# Nanobody design against SMU_442

The nanobody covers a loop-rich surface of the bacterial UPF0310 protein SMU_442, with smaller contributions from helix and strand. The patch mixes aromatic and aliphatic side chains with polar and charged ones.

Target sequence: MVKFWVGVVSENHVKRGVDGGFCQVCHGKGGPLRRMKKGDYLLYYSPKIALDSNQKLQAFTAAGKMKDDRVYQFEMAPDFIPFRRDVEYYRSVQPCPIETARQHPDWKTYASQLRYGHFEVSRDFFMYIFNAMKLE

Starting nanobody sequence: EVQLVESGGGLVQTGDSLRLSCAASGSDISLYDIAWFRQAPGKQRELVARVRYSGSLTYADFAKVRFTISRDTAKQTVYLQMSSLRPEDTAVYYCAVLDMFFVYWGQGTQVTVSS

Co-folded model of the target and the binder:
Amino acid sequence: MVKFWVGVVSENHVKRGVDGGFCQVCHGKGGPLRRMKKGDYLLYYSPKIALDSNQKLQAFTAAGKMKDDRVYQFEMAPDFIPFRRDVEYYRSVQPCPIETARQHPDWKTYASQLRYGHFEVSRDFFMYIFNAMKLE
Amino acid sequence: EVQLVESGGGLVQTGDSLRLSCAASGSDISLYDIAWFRQAPGKQRELVARVRYSGSLTYADFAKVRFTISRDTAKQTVYLQMSSLRPEDTAVYYCAVLDMFFVYWGQGTQVTVSS
């Protein structure tokens, strides 16, 4: 059964992942990535524009589907090799602000899980956010 | 954007100590992993030491006993204290910010250890 996931990632990191067709969550750990299967969906929530930004964003900023089951490491520097998975991202989306998410009856449950950085959500919640992100 | 400036390198003798400094601007280094790397002529760049955003430390085997990495977030500076220096420690030493999606490098500082 296809599962739906949220990852908590700053907007600048989301943009890098979308440009590269990959995801990293939980500071580049492999465990969270292994829980997802090919065809599962990933929705990014970005609390900030960047980790060191004082400017809050608090919006869902990208969505995609796991392209395959491969969890692999990518060498960004010697001995700095975060885990990645490849993602087919939807190209034409707009941010969905947290104010829209707060209208969903399950928001209080998921809000408490944001601190974990990666967690499963219902199909109904995912579709609710994704429909708000679709252009037109 | 993060900018990194290394300093403190130079010519020293075997057995000497040096303290390298890496001054960061454009970002709060407490949010990132910061690391020292080195590259000797004809060799690949290698990790020397890393301080994780959590404060955890990692050292290469050759550095575990003789080198200490530390961080001063108030000064936005990361240090590498090197002691008991040997000729094989001769290299350009680089500071790097290890953002999970980006790597930012400094220009490097030369350390030369004579016999």
């Amino acid at each position: 059964m296809v599962k739906f996931w949220v990852g908590v990632v700053s907007e600048n990191h989301v943009k890098r992942g979308v440009d590269g067709g990959f995801c990293q969550v939980c500071h580049g750990k492999g465990g969270p990535l292994r829980r997802m299967k090919k065809g599962d969906y990933l929705l990014y929530y970005s609390p900030k524009i960047a980790l060191d930004s004082n400017q809050k964003l608090q919006a869902f900023t990208a969505a995609g589907k796991m392209k395959d089951d491969r969890v692999y490491q990518f060498e960004m520097a010697p001995d700095f090799i975060p885990f990645r998975r490849d993602v087919e991202y939807y190209r034409s989306v707009q941010p969905c602000p947290i104010e829209t998410a707060r209208q969903h009856p399950d928001w209080k449950t998921y809000a408490s899980q944001l601190r974990y950085g990666h967690f499963e959500v219902s199909r109904d919640f995912f579709m609710y956010i994704f429909n708000a992100m679709k252009l037109e | 954007e993060v900018q990194l400036v290394e300093s403190g390198g130079g010519l020293v003798q075997t057995g000497d100590s040096l303290r390298l400094s890496c001054a960061a601007s454009g970002s709060d280094i407490s949010l990132y992993d910061i690391a020292w790397f080195r590259q000797a002529p004809g060799k690949q760049r290698e990790l020397v030491a890393r301080v994780r955003y959590s404060g955890s430390l990692t050292y290469a085997d050759f550095a575990k006993v003789r080198f200490t990495i530390s961080r001063d977030t108030a000064k936005q500076t990361v240090y590498l204290q090197m002691s008991s220096l040997r000729p094989e420690d001769t290299a350009v030493y680089y500071c790097a910010v290890l953002d999970m999606f980006f790597v930012y490098w400094g220009q490097g500082t030369q350390v030369t250890v004579s016999s």

Numbering runs sequentially along each chain, not by an antibody scheme. All structures and shifts in binding are computed, and none has been checked by measurement. Each mutant is made from and compared with the working design, the best so far, which is initially the starting nanobody.

## 1. p.Ser27Tyr

Ser27, in CDR1, has no assignable contacts because the starting nanobody has no reliable docked position. With p.Ser27Tyr, predicted affinity holds about level, and serine stays. The tyrosine only grazes target Asp52, so its ring probably adds little.

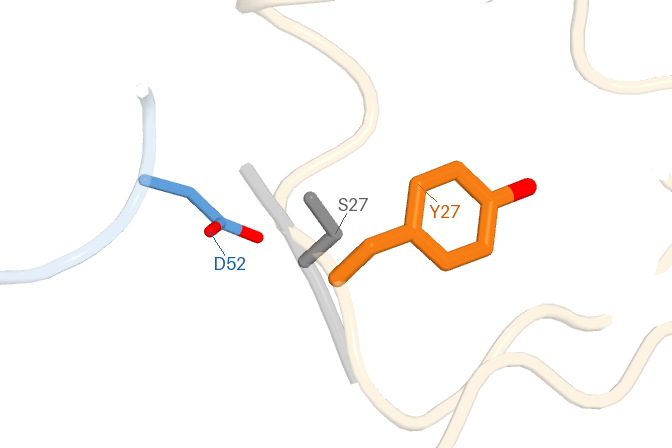
Replacement p.Ser27Tyr with target Asp52; close-ups show the old side chain gray, the new one orange and target residues blue. The close-ups each come from a single predicted structure, whose polar contacts are dashed; the text follows the consensus of the predictions, so the two can differ.

## 2. p.Asp99Ile

Replacement p.Asp99Ile exchanges a CDR3 acid, also without defined contacts, for a branched hydrocarbon. Predicted affinity falls, so aspartate remains. The mutant cannot be placed reliably either, leaving no contacts to explain the result.

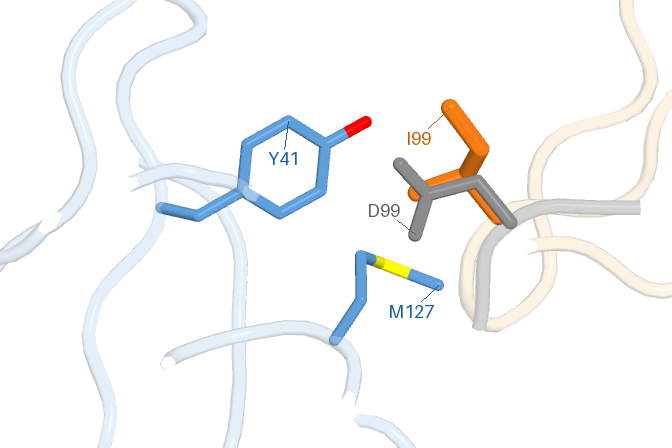
Replacement p.Asp99Ile with target Tyr41 and Met127, the old binder overlaid on the new pose.

## 3. p.Met100Pro

Flexible Met100 in CDR3 has no established partners when p.Met100Pro puts a rigid ring in its place. Predicted affinity rises sharply, and this becomes the working design.

The nanobody now docks convincingly. Pro100 makes a backbone hydrogen bond to target Gln24 and nestles against target His27, Gly28, Phe80 and Pro82. Proline restricts backbone rotation, which may hold CDR3 in a shape that fits these loops.

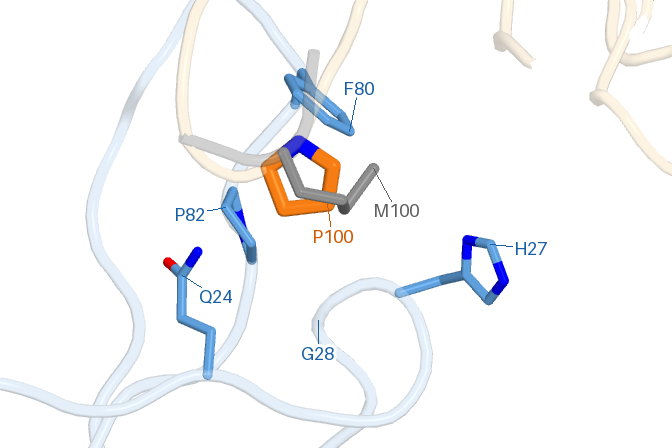
Replacement p.Met100Pro with target Gln24, His27, Gly28, Phe80 and Pro82.

## 4. p.Leu98Phe

Leu98 in CDR3 rests against target Phe80, and p.Leu98Phe makes it larger and aromatic. Predicted affinity falls steeply, and leucine is retained. The docking becomes uncertain, perhaps because a flat, rigid ring cannot fit where leucine does.

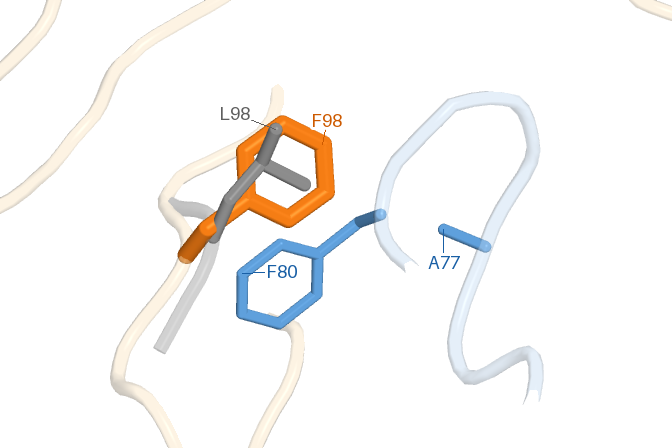
Replacement p.Leu98Phe with target Ala77 and Phe80.

## 5. p.Leu98Ile and p.Phe101Leu

This CDR3 mutant combines p.Leu98Ile, at the contact with target Phe80, and p.Phe101Leu, which removes a ring lying against target Val9, His13, Arg16, Phe22 and Gln24. Phe101 also has a backbone hydrogen bond with that arginine. A large fall in predicted affinity follows, and both replacements are dropped.

No dependable pose remains. Altered branching at 98 or lost aromatic surface at 101 could be responsible.

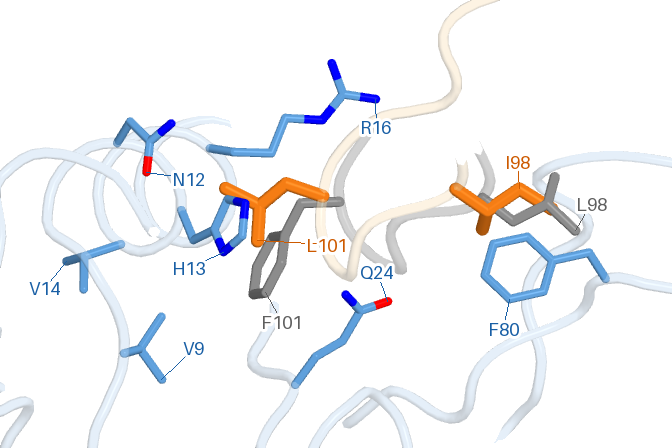
Replacements p.Leu98Ile and p.Phe101Leu overlaid on the earlier pose, with target Val9, His13, Arg16, Gln24 and Phe80.

## 6. p.Phe102Trp

Phe102 in CDR3 leans on the target's helical His13 and Arg16. When p.Phe102Trp enlarges its ring, predicted affinity falls, so phenylalanine stays. Tryptophan keeps only the arginine contact, suggesting that the indole fits this spot less well.

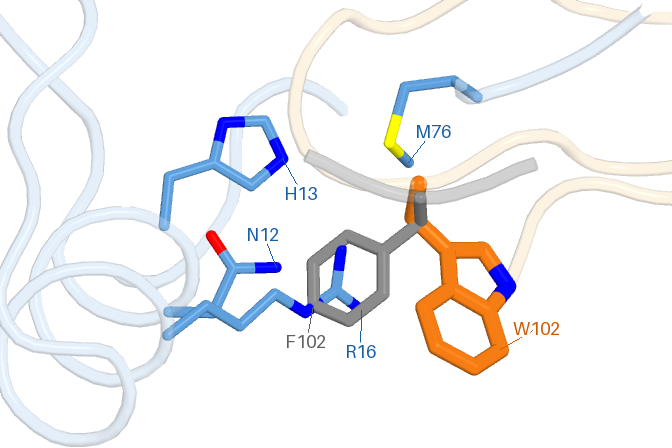
Replacement p.Phe102Trp with target Asn12, His13, Arg16 and Met76.

## 7. p.Tyr53Thr and p.Leu98Phe

Here p.Tyr53Thr removes a CDR2 ring touching target His27, while p.Leu98Phe again alters the residue against target Phe80. Predicted affinity falls heavily, and neither is kept. The binder's placement is unresolved. Phenylalanine at 98 does this alone, so the threonine's effect is unknown.

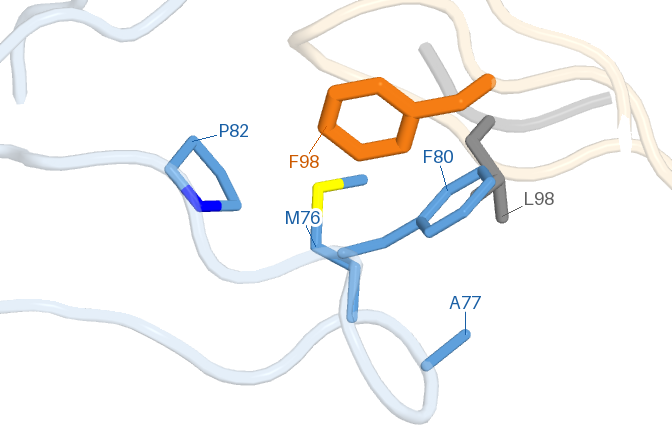
Replacement p.Leu98Phe with target Met76, Ala77, Phe80 and Pro82.

## 8. p.Ser27Ala and p.Leu31Tyr

In CDR1, Ser27 touches and hydrogen-bonds to target Asp52, and Leu31 lies against target Leu51 and Asp52. With p.Ser27Ala and p.Leu31Tyr together, predicted affinity rises, and both enter the working design.

Ala27 only brushes the aspartate, while Tyr31 keeps both of leucine's partners. Binder Asp28 gains a backbone hydrogen bond to target Asp52, and binder Val103 loses contact with target Ala77. CDR1 may settle more favorably on this loop, though neither replacement can be credited alone.

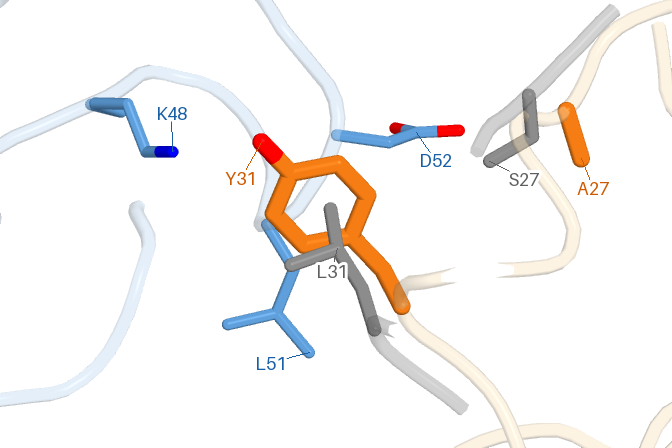
Replacements p.Ser27Ala and p.Leu31Tyr with target Lys48, Leu51 and Asp52.

## 9. p.Asp28Asn

Asp28 in CDR1 sits against target Asp52 and shares a backbone hydrogen bond with it. Neutralizing the side chain through p.Asp28Asn makes predicted affinity fall sharply, and the mutant is discarded. The hydrogen bond survives but the packing is lost, a small difference that does not explain so large a fall.

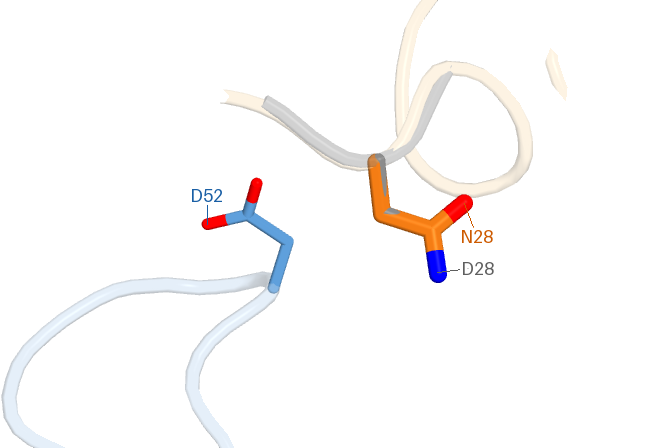
Replacement p.Asp28Asn with target Asp52.

## 10. p.Tyr31Lys

Tyr31 covers target Leu51 and Asp52, and p.Tyr31Lys substitutes a flexible, positive side chain. Predicted affinity falls, leaving tyrosine in place.

Lysine forms no salt bridge and merely skims target His27. Binder Asp28 and Tyr32 lose their hydrogen bonds to target Asp52, and binder Phe102 leaves target His13. Packing at 31, whether by leucine or tyrosine, probably helps position CDR1.

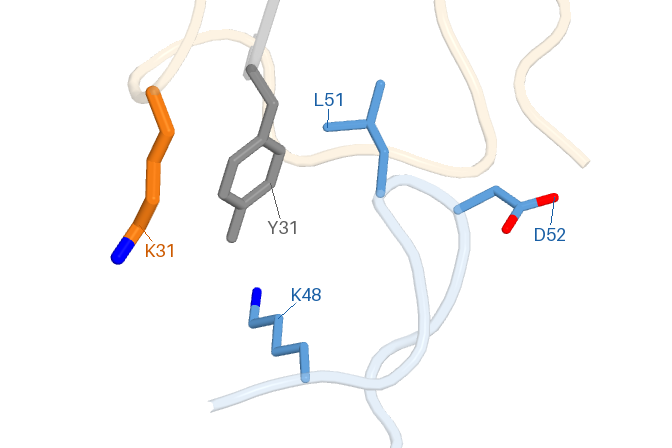
Replacement p.Tyr31Lys with target Lys48, Leu51 and Asp52.

## 11. p.Phe102Val

Binder Phe102 now contacts target Asn12, His13 and Arg16. Shrinking it with p.Phe102Val brings a steep fall in predicted affinity, and the ring is retained. Valine meets only the arginine and seems too short to span this part of the helix.

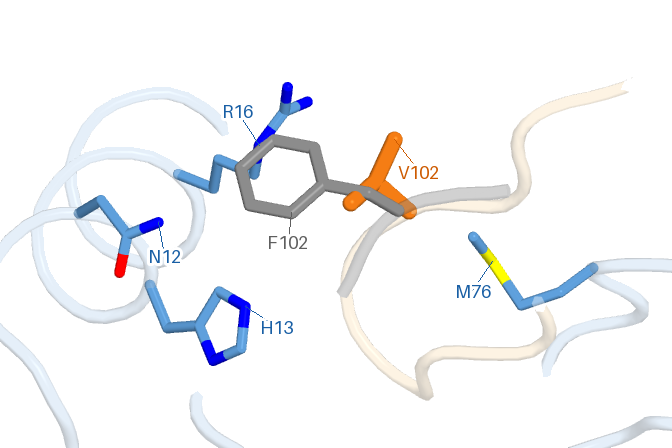
Replacement p.Phe102Val with target Asn12, His13, Arg16 and Met76.

## 12. p.Gly26Asn and p.Phe102Leu

Replacement p.Gly26Asn changes a CDR1 glycine that scarcely reaches target Asp52, and p.Phe102Leu removes the ring against target Asn12, His13 and Arg16. Predicted affinity falls a long way, so neither carries forward.

Asn26 remains marginal, Leu102 holds only target Arg16, and binder Pro100 loses target Gly28. The resemblance to valine points toward position 102, but losing glycine's backbone freedom may also matter.

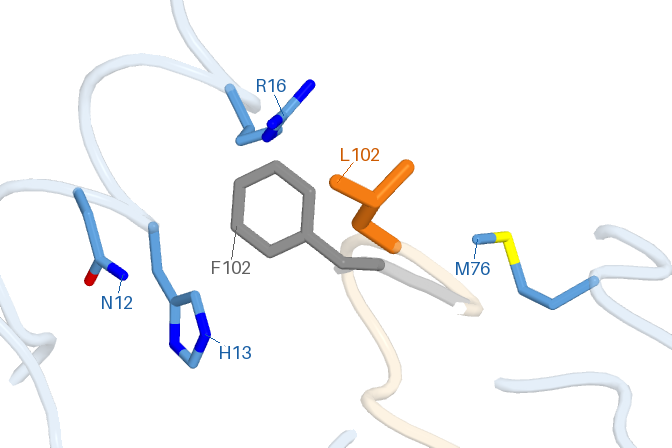
Replacement p.Phe102Leu with target Asn12, His13, Arg16 and Met76.

## 13. p.Phe101Trp

Binder Phe101 sits among target Val9, His13, Arg16, Phe22 and Gln24, and p.Phe101Trp extends its aromatic surface. Predicted affinity rises, giving a new working design.

Tryptophan keeps those partners and also reaches target Gly17. Lacking a side chain, glycine can leave a hollow on a helix, which the indole plausibly fills.

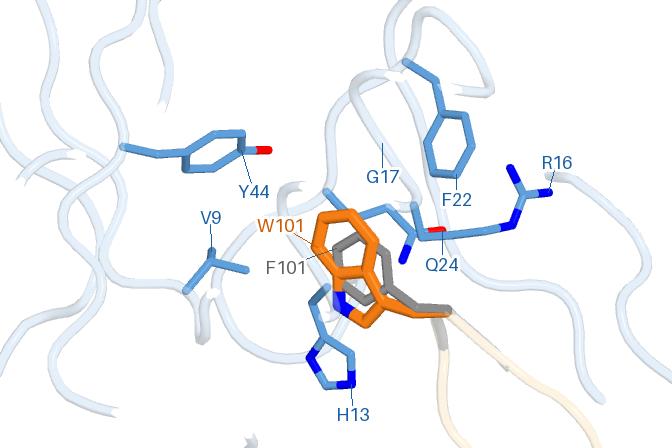
Replacement p.Phe101Trp with target Val9, His13, Arg16, Gly17, Phe22, Gln24 and Tyr44.

## 14. p.Tyr32Arg and p.Tyr53Trp

Tyr32 in CDR1 contacts target Leu51 and Asp52, hydrogen-bonding to the latter, while Tyr53 in CDR2 meets target His27. Under p.Tyr32Arg and p.Tyr53Trp, predicted affinity falls, and both tyrosines stay.

Arg32 keeps the leucine contact and forms a salt bridge with the aspartate, but Trp53 finds no lasting partner. Binder Tyr31 loses target Leu51, and binder Phe102 loses target His13. The lost packing apparently outweighs the charge pair, although the replacements' effects cannot be separated.

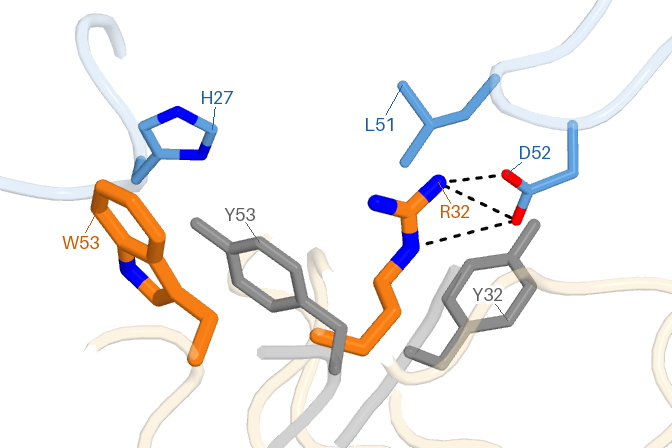
Replacements p.Tyr32Arg and p.Tyr53Trp with target His27, Leu51 and Asp52.

## 15. p.Pro100Met and p.Trp101Phe

Binder Pro100 touches target His27, Gly28, Phe80 and Pro82, and binder Trp101 occupies the site around target Gly17. Restoring the starting residues through p.Pro100Met and p.Trp101Phe makes predicted affinity fall greatly, and the reversal is rejected.

Met100 preserves the backbone hydrogen bond to target Gln24 but misses target Gly28 and Pro82, while Phe101 falls short of target Gly17. New packing between binder Asp99 and target His13 does not appear to compensate. The earlier single replacements suggest that both reversals contribute.

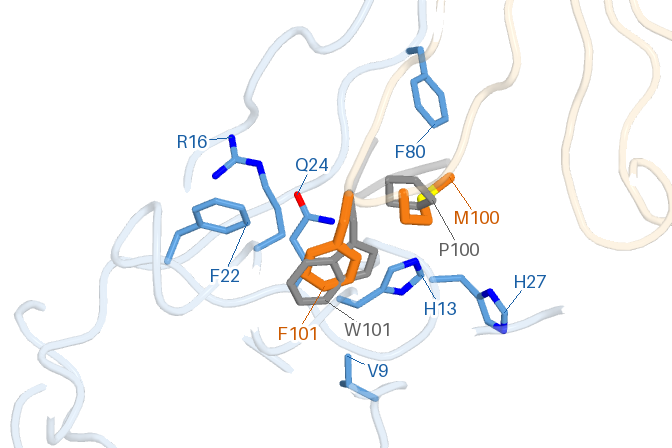
Replacements p.Pro100Met and p.Trp101Phe with target Val9, His13, Arg16, Phe22, Gln24, His27 and Phe80.

## 16. p.Asp99Glu

Binder Asp99 hydrogen-bonds to target His13, and p.Asp99Glu lengthens it by one carbon without changing its charge. Predicted affinity falls sharply, so aspartate is kept. Glutamate loses the bond and only grazes target His13, Leu51, Met76 and Phe80, implying that the carboxylate needs precise placement.

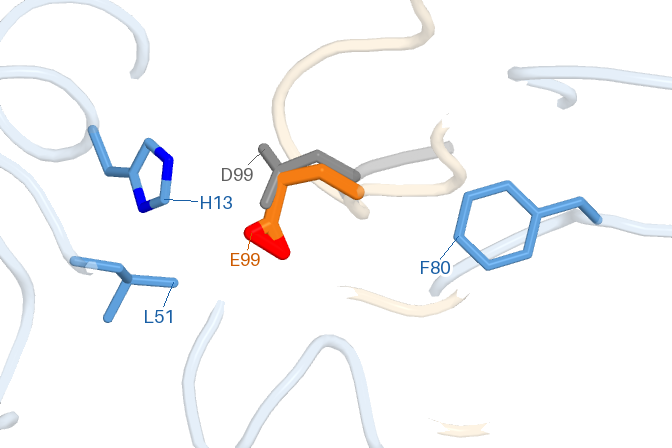
Replacement p.Asp99Glu with target His13, Leu51 and Phe80.

## 17. p.Ala27His and p.Phe102Ile

Binder Ala27 lightly touches target Asp52, and binder Phe102 lies on target His13 and Arg16. With p.Ala27His and p.Phe102Ile, predicted affinity falls, and the working design stands.

The new histidine packs against and hydrogen-bonds to target Asp52. However, Ile102 keeps only target Arg16, and binder Trp101 loses target Gly17. Losses along the helix probably exceed any gain in CDR1.

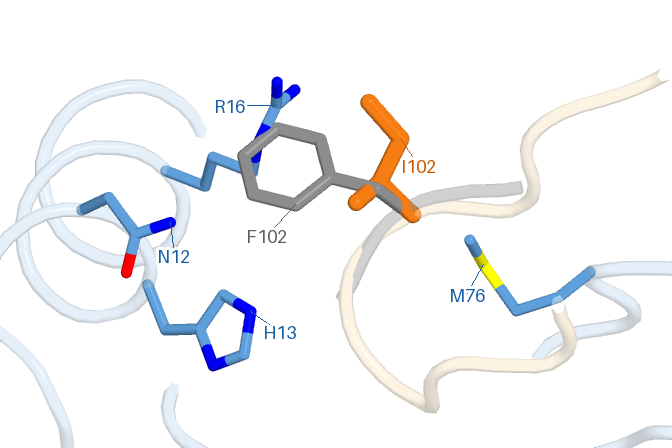
Replacement p.Phe102Ile with target Asn12, His13, Arg16 and Met76.

## The resulting design

Mutant 13 is the best overall, carrying p.Ser27Ala, p.Leu31Tyr, p.Met100Pro and p.Phe101Trp. Its predicted affinity is far above that of the start, and its interface is modelled with confidence.

Final sequence: EVQLVESGGGLVQTGDSLRLSCAASGADISYYDIAWFRQAPGKQRELVARVRYSGSLTYADFAKVRFTISRDTAKQTVYLQMSSLRPEDTAVYYCAVLDPWFVYWGQGTQVTVSS

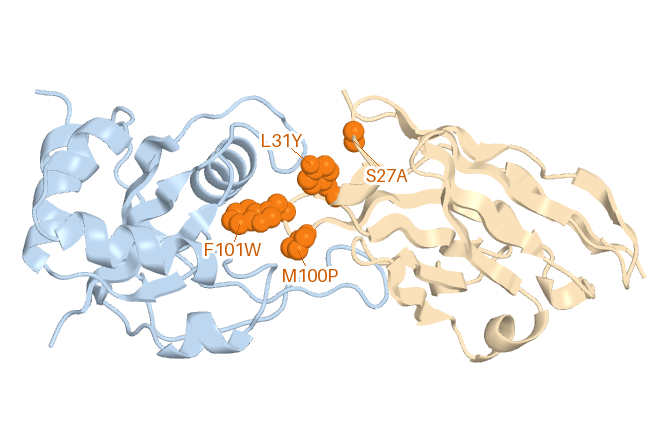
The whole final complex, with the target pale blue, the binder pale orange and side chains that differ from the start as orange spheres.

## What this target wants

The predictions favor an interface centered on a closely fitted CDR3. That means leucine at 98 against target Phe80, a short acid at 99 for target His13, proline at 100 against the loops, tryptophan at 101 reaching target Gly17, and phenylalanine at 102 across target His13 and Arg16.

In CDR1, they favor Asp28 and tyrosines at 31 and 32 around target Leu51 and Asp52, with Ala27 at the edge. Binder Tyr53 covers target His27, while binder Phe37, Arg50, Val103 and Trp105 line the target loop from Met76 to Phe80.

They disfavor phenylalanine at 98, isoleucine or glutamate at 99, a return to methionine at 100, tryptophan or aliphatic residues at 102, and asparagine at 28. Positive charge near target Asp52 brings no predicted benefit in the mutants tried, both of which give up existing packing.